Mutating a minibinder against a DUF1805 protein

The target is a DUF1805 domain-containing protein from unclassified Elusimicrobiota.

Target sequence: MRFEEIKVKNGKAWALEVGLKNGSLVMAYAKNGYVMCGYLNMATAEKLGDCAAVVRGVKNAEDLLKGRVVEVSAAASRRGIRPGMSGRAALSKMV

Starting binder: MSKEEIEKIIKKMIKLVKDLIEAIASGKATPEYKEKTLKEIIEKAKKLGSKEVYDLAKLLLEISQKNNDEEEKLQLAGILHGKAVYFAHERLSQ

Predicted complex (target, then binder):
Amino acid sequence: MRFEEIKVKNGKAWALEVGLKNGSLVMAYAKNGYVMCGYLNMATAEKLGDCAAVVRGVKNAEDLLKGRVVEVSAAASRRGIRPGMSGRAALSKMV
Amino acid sequence: MSKEEIEKIIKKMIKLVKDLIEAIASGKATPEYKEKTLKEIIEKAKKLGSKEVYDLAKLLLEISQKNNDEEEKLQLAGILHGKAVYFAHERLSQ
């Protein structure tokens, strides 16, 4: 399990990597939301009212930050987060 | 409570969440372990005044008692970790 602070525009965020038998759970969090790998159940995030964005095909935090957002929650959409953004750009809108 | 006491409680709470994530991810978390660990997280969050960690930890405890969707529990535990870390950042930077 790896955990590290990452720098984003206008604030601080943290990345979490958890080794699984067949891959990794990868997440990055800021004050007001998170970006997550394909393990994210968007329905769960919507039920919580969370600002959440999904990036697929990631093995580590760098992939998550460089990858493209493919899905966003309603709360994320209200913050101007859109599919096609990088994970880092999405995360910077969550600070 | 002193800043040093607050920091110790925060570090313990975050370690408990980290240990919970690893136990769920490895398939080694028994229902009893999840319940005990989440109750400890809840107690510490209440002592610290962390509403977001408290509320989510209570939700995860309720879910852990009712269903067997380990992926949902892992997702919620990951979110819980993020909330705990952000609380620590805000509380300890004052």

Every structure here is a prediction, and every binding outcome is computed from those structures, not measured.

Round 1. Problem: The backbone of binder G78, in helix 4, hydrogen-bonds to target Y29. Would G78→N be predicted to bind better or worse than the starting design?

Solution: Far worse. The variant has no reliable modelled pose, so its contacts cannot be read. Glycine lets a helix lie very close to its partner, and asparagine probably needs more room than this spot offers. The starting design remains the current lead.

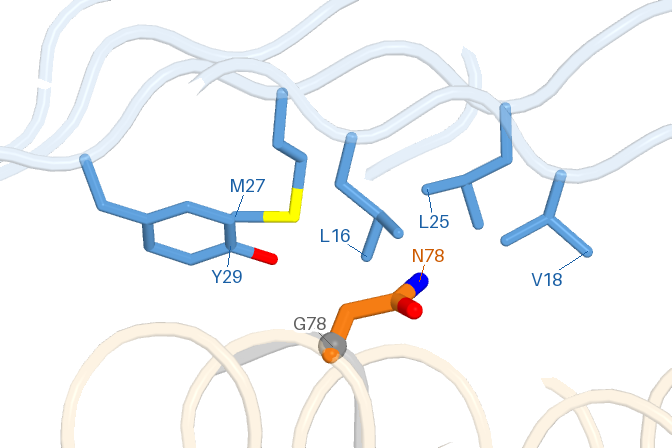
G78→N near target L16, V18, L25, M27 and Y29, with the old side chain gray, the new one orange and target residues blue. The close-ups each come from a single predicted structure, whose polar contacts are dashed; the text follows the consensus of the predictions, so the two can differ.

Round 2. Problem: Binder E90 forms a salt bridge with target K31. Does E90→F increase predicted binding, decrease it or leave it unchanged?

Solution: It decreases it, and E90 stays. F90 finds no lasting contact, and binder Q75 slips off target T44. The likely cost is giving up a charge pair for a ring with nothing to rest against.

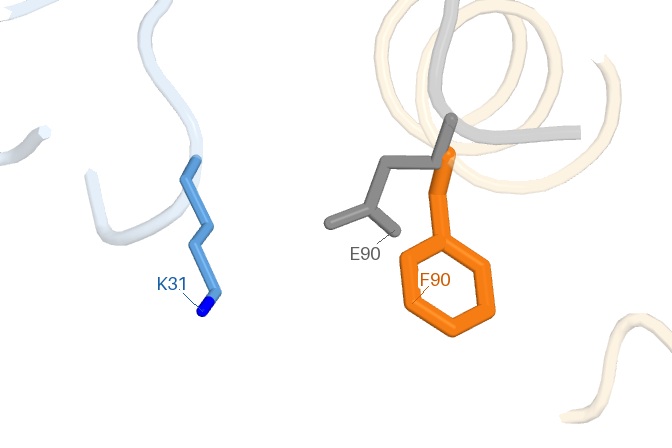
E90→F beside target K31.

Round 3. Problem: Binder Q75 packs against target M36, L40, N41 and T44 and hydrogen-bonds to the N41 backbone. Binder A25 grazes target V18 and L20, while binder G82 grazes target Y29. What is the verdict on A25→V, Q75→Y and G82→I together?

Solution: Very unfavourable: predicted binding drops sharply, and the trio is discarded. No trustworthy pose emerges. Each mutation adds bulk, so crowding is plausible, but none can be singled out.

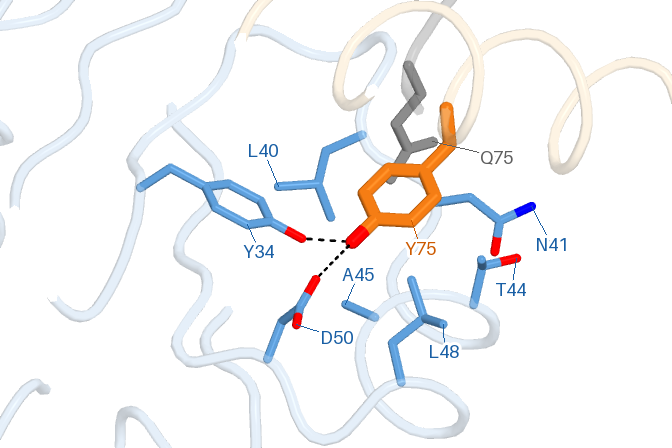
Q75→Y among target Y34, L40, N41, T44, A45, L48 and D50.

Round 4. Problem: Binder H89 rests against target K12 and W14. How does H89→Y affect recognition of the target?

Solution: Predicted recognition improves, making this the current lead. Y89 keeps the same partners, although the hydrogen bond from binder G78 to target Y29 disappears. The larger ring probably covers the tryptophan and the lysine's hydrocarbon stem more fully.

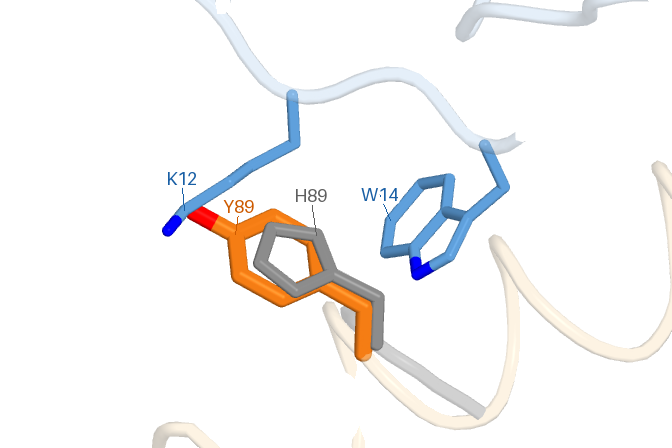
H89→Y with target K12 and W14.

Round 5. Problem: Binder I79 touches target Y34, binder Y86 touches target W14 and K31, and binder Y89 touches target K12 and W14. Do I79→L, Y86→E and Y89→I undermine what the current lead does well?

Solution: Yes, predicted binding falls a long way, so the set is dropped. L79 still meets Y34, but E86 keeps only K31 and I89 only W14. New hydrogen bonds from binder D69 and Q75 to target N41 and Y34, respectively, do not rescue it. Removing both aromatic rings around W14 is a plausible cause, though the mutations are not tested separately.

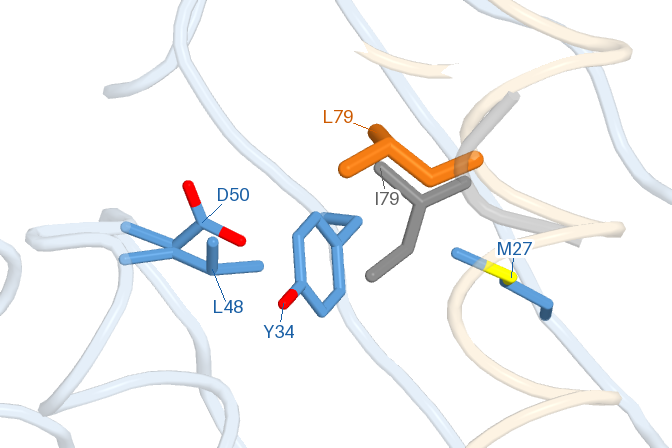
I79→L near target M27, Y34, L48 and D50.

Round 6. Problem: Binder I41, in helix 2, has no regular target contact. Binder G78 skims target L16, M27 and Y29, and binder H81 lies against target M1 and F3 while hydrogen-bonding to Y29. Are I41→V, G78→A and H81→L harmful or helpful to the complex?

Solution: Helpful, the prediction says, and all three enter the current lead. V41 still has no steady partner. A78 meets target L25, and its backbone bonds to Y29, while L81 settles against target F3 and L16. Modest nonpolar side chains seem to suit the greasy face of these target strands, but the credit belongs to the whole set.

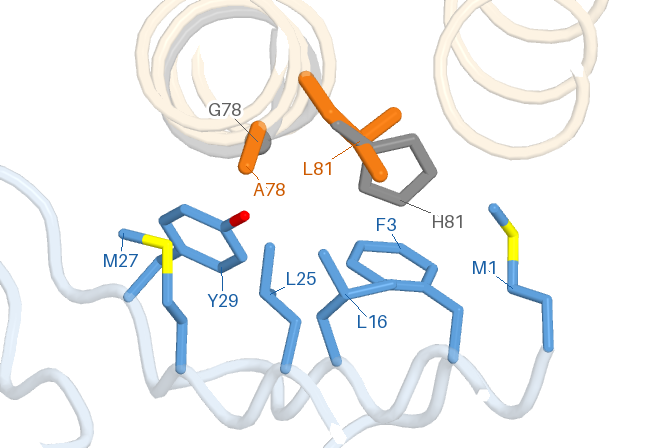
H81→L and G78→A with target M1, F3, L16, L25, M27 and Y29.

Round 7. Problem: Binder E22, in helix 1, leans on target M1. Would E22→D bind better or worse than the current lead?

Solution: Neither; predicted binding is about the same, and E22 is kept. D22 still reaches M1, while binder L76 loses touch with target L48. The exact length of this acidic side chain appears to matter little.

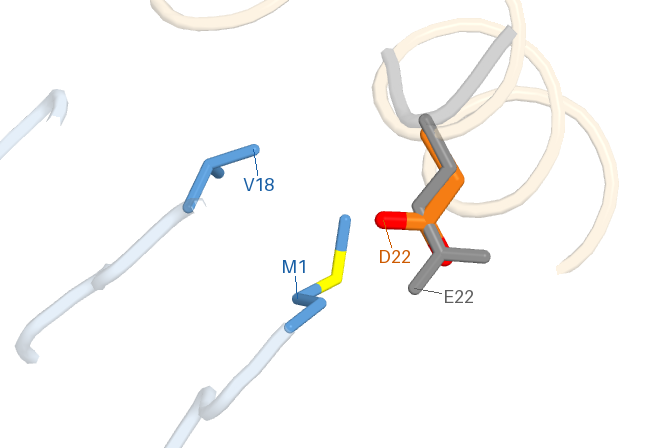
E22→D near target M1 and V18.

Round 8. Problem: Binder A78 sits against target L25, with a backbone hydrogen bond to target Y29. Is binding increased, decreased or unchanged by A78→R?

Solution: Greatly decreased in the prediction, so A78 stays. The binder shifts on the target. R78 reaches target L40 and bonds to the backbone of target Y39, while binder K18 leaves target M1 and F3. As with asparagine, a larger polar side chain probably cannot fit the original seat.

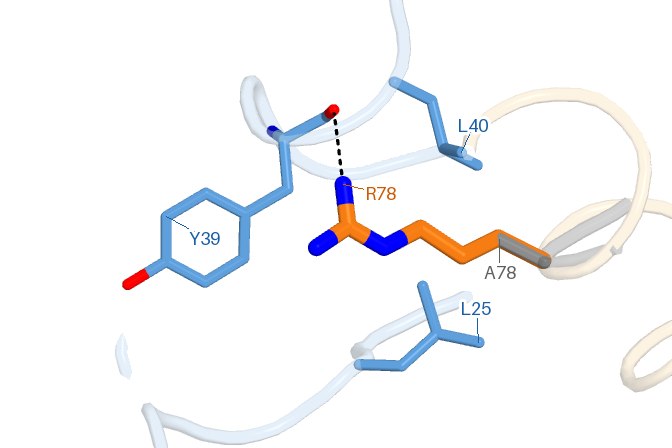
A78→R with target L25, Y39 and L40, the earlier binder overlaid on the variant's pose.

Round 9. Problem: Binder L76 contacts target T44 and L48, and binder V85 contacts target F3 and W14. What verdict do L76→I and V85→A earn?

Solution: Favourable; predicted binding goes up, and both join the current lead. I76 keeps only T44, and A85 keeps both aromatic partners. Alanine favours helices and may let this one sit closer to the rings, but the contacts do not explain the gain or show which mutation supplies it.

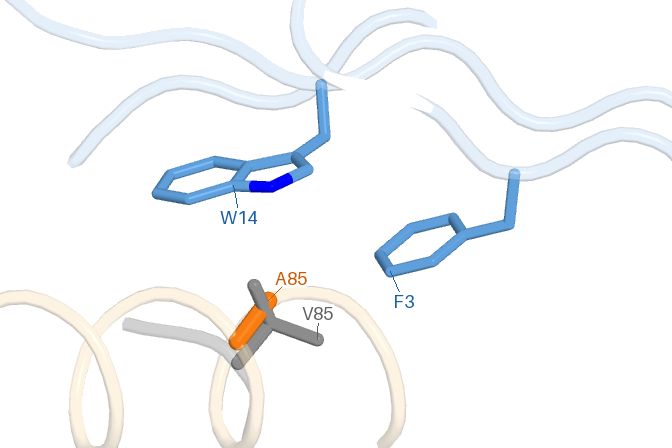
V85→A with target F3 and W14.

Round 10. Problem: Binder G82 only brushes target Y29. What does G82→L do to recognition?

Solution: Predicted recognition suffers badly, and glycine is retained. L82 touches target F3, L16, M27 and Y29, which looks like ideal company for leucine. However, more contacts need not mean a better fit: the side chain probably wedges apart surfaces that glycine allows to meet.

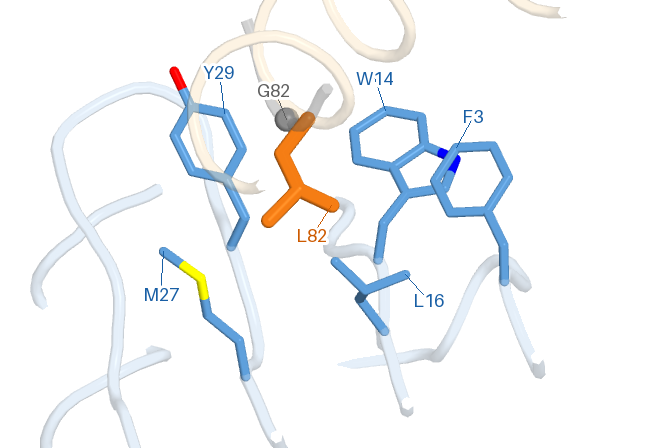
G82→L among target F3, W14, L16, M27 and Y29.

Round 11. Problem: Binder E22 touches target M1, and binder A25 skims target V18, G19 and L20. Binder Q75 nestles among target M36, L40, N41 and T44, bonding to the N41 backbone. Do E22→K, A25→V and Q75→R undermine the current lead?

Solution: Yes, predicted binding weakens, and none is kept. K22 stays on M1, and V25 meets L20. R75 bonds to the backbone of target Y39 instead and leaves M36 and T44. Binder K83 gains a salt bridge to target D50, but binder E72 loses its own to target K47. Disturbing the Q75 site may be the cost, though the other mutations could contribute.

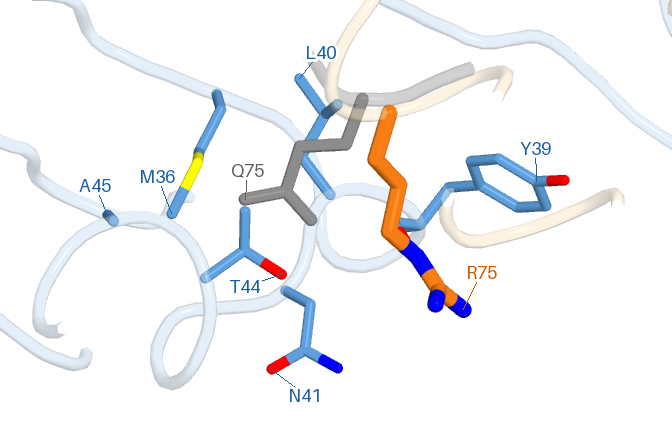
Q75→R with target M36, Y39, L40, N41, T44 and A45.

Round 12. Problem: Binder G82 is still only in glancing contact with target Y29. Is G82→Y harmful or helpful?

Solution: Very harmful to the modelled complex, so the current lead stands. Y82 presses against target F3 and Y29. With an aromatic ring faring as poorly as leucine, lack of space is the likeliest explanation.

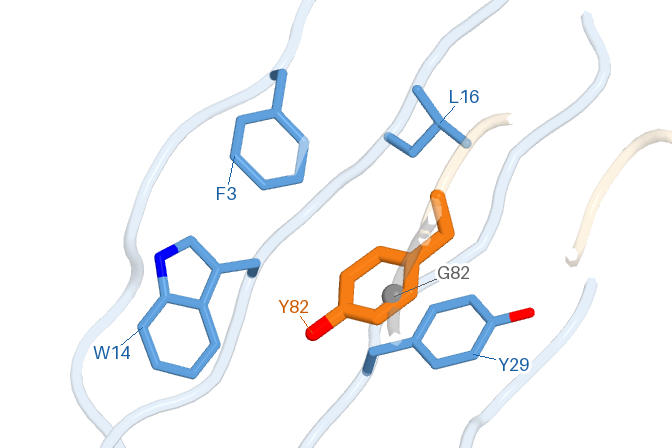
G82→Y among target F3, W14, L16 and Y29.

Round 13. Problem: Binder Q75 holds its backbone bond to target N41 and its packing with M36, L40, N41 and T44, while binder L81 lies on target F3 and L16. Would Q75→N with L81→F bind better or worse?

Solution: Far worse, by prediction, and both are set aside. N75 bonds to the backbone of target Y39 and packs only with L40. F81 adds target M1, but binder K18 loses F3 and binder A85 loses target W14. The shorter amide may not span its site, the ring may crowd its neighbours, or both.

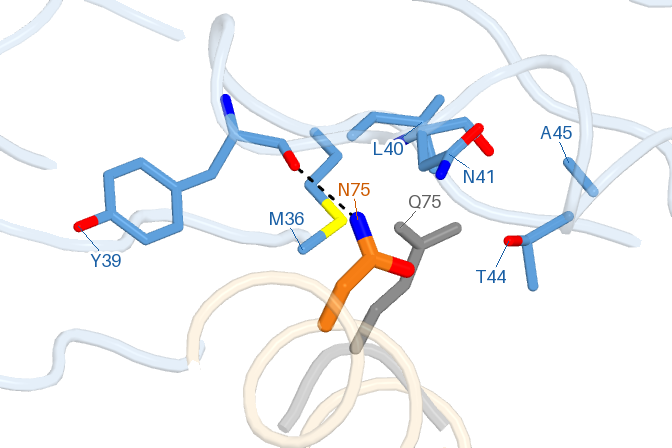
Q75→N with target M36, Y39, L40, N41, T44 and A45.

Round 14. Problem: Binder L74 and A78 both rest on target L25. Do L74→F and A78→Q increase binding, decrease it or leave it unchanged?

Solution: Predicted binding decreases steeply, and neither carries forward. The binder moves: F74 goes to target L20, Q78 touches target L25 and L40, and binder I21 comes away from target M1 and V18. This fits a size limit at binder position 78, although F74 may share the blame.

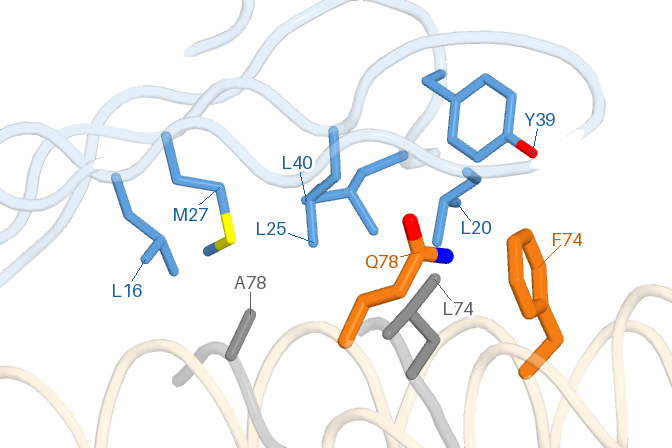
A78→Q and L74→F with target L16, L20, L25, M27, Y39 and L40.

Round 15. Problem: Binder L59, in helix 3, hardly reaches target L48. What is the verdict on L59→Y?

Solution: Neutral; predicted binding is flat, and L59 stays. Y59 does pack against L48, but this seemingly peripheral contact brings no clear benefit.

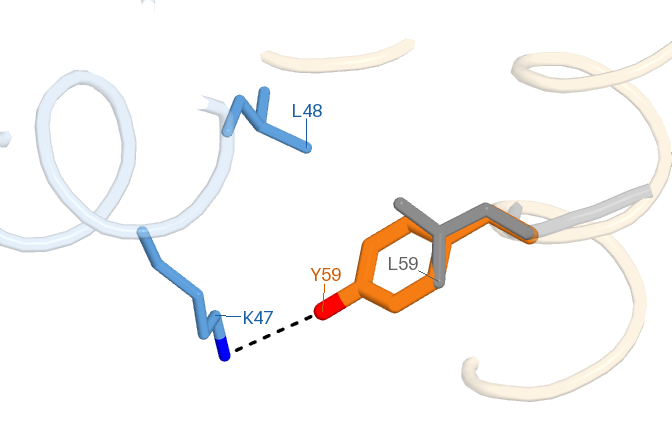
L59→Y near target K47 and L48.

Round 16. Problem: Binder K44, in helix 2, makes no consistent target contact. How does K44→L affect recognition?

Solution: Predicted recognition improves, and this becomes the current lead. L44 has no steady target partner either. Elsewhere, the backbone of binder E71 bonds to target Y39, binder E72 bonds to target T44, and binder A78 meets target M27. Leucine may adjust how the binder's own helices pack, but that indirect route is only a guess.

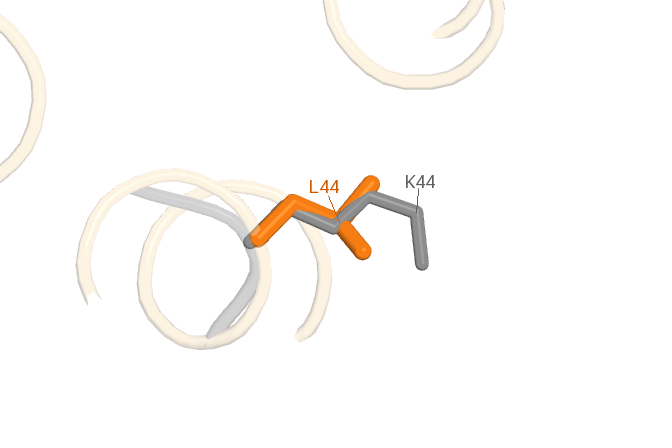
K44→L, with no target residue near enough to be drawn.

The best design overall comes from round 16 and carries I41→V, K44→L, L76→I, G78→A, H81→L, V85→A and H89→Y. It is predicted to bind far better than the start, with a confidently modelled interface.

Final binder: MSKEEIEKIIKKMIKLVKDLIEAIASGKATPEYKEKTLKEVIELAKKLGSKEVYDLAKLLLEISQKNNDEEEKLQIAAILLGKAAYFAYERLSQ

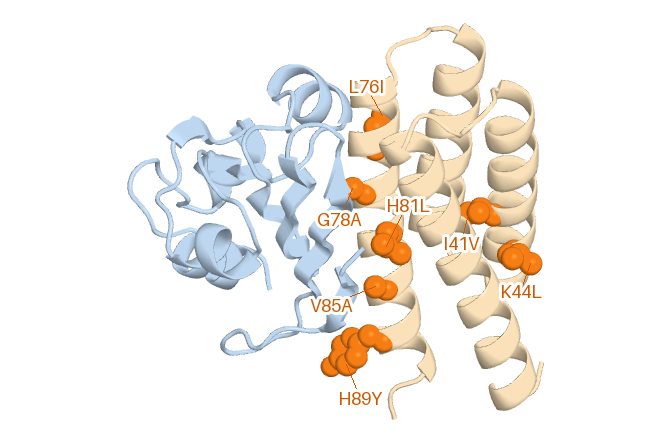
The whole final complex, with the target pale blue, the binder pale orange and side chains that differ from the start as orange spheres.

What does this target want? The predictions favor a binder whose helix 4 lies close against the target's strands, with small residues along the line of approach: alanine at binder positions 78 and 85 and glycine at 82. Nonpolar side chains flank them, with binder L74 on target L25 and Y39, I76 on target T44, I79 on target Y34, and L81 on target F3 and L16. Tyrosines at binder positions 86 and 89 cover target W14, while binder K18, I21 and E22 in helix 1 gather around target M1.

The predictions also favor keeping binder Q75 for its bond to the target N41 backbone, although its replacements are only tested alongside other mutations. Acidic residues suit binder position 72, opposite target K47, and position 90, which pairs with target K31 in the starting design. Leucine at binder position 44 appears to help indirectly.

The changes to avoid, on these predictions, are bulk at binder position 82, larger polar side chains at 78, a ring in place of E90 and, less certainly, removal of the tyrosines around target W14.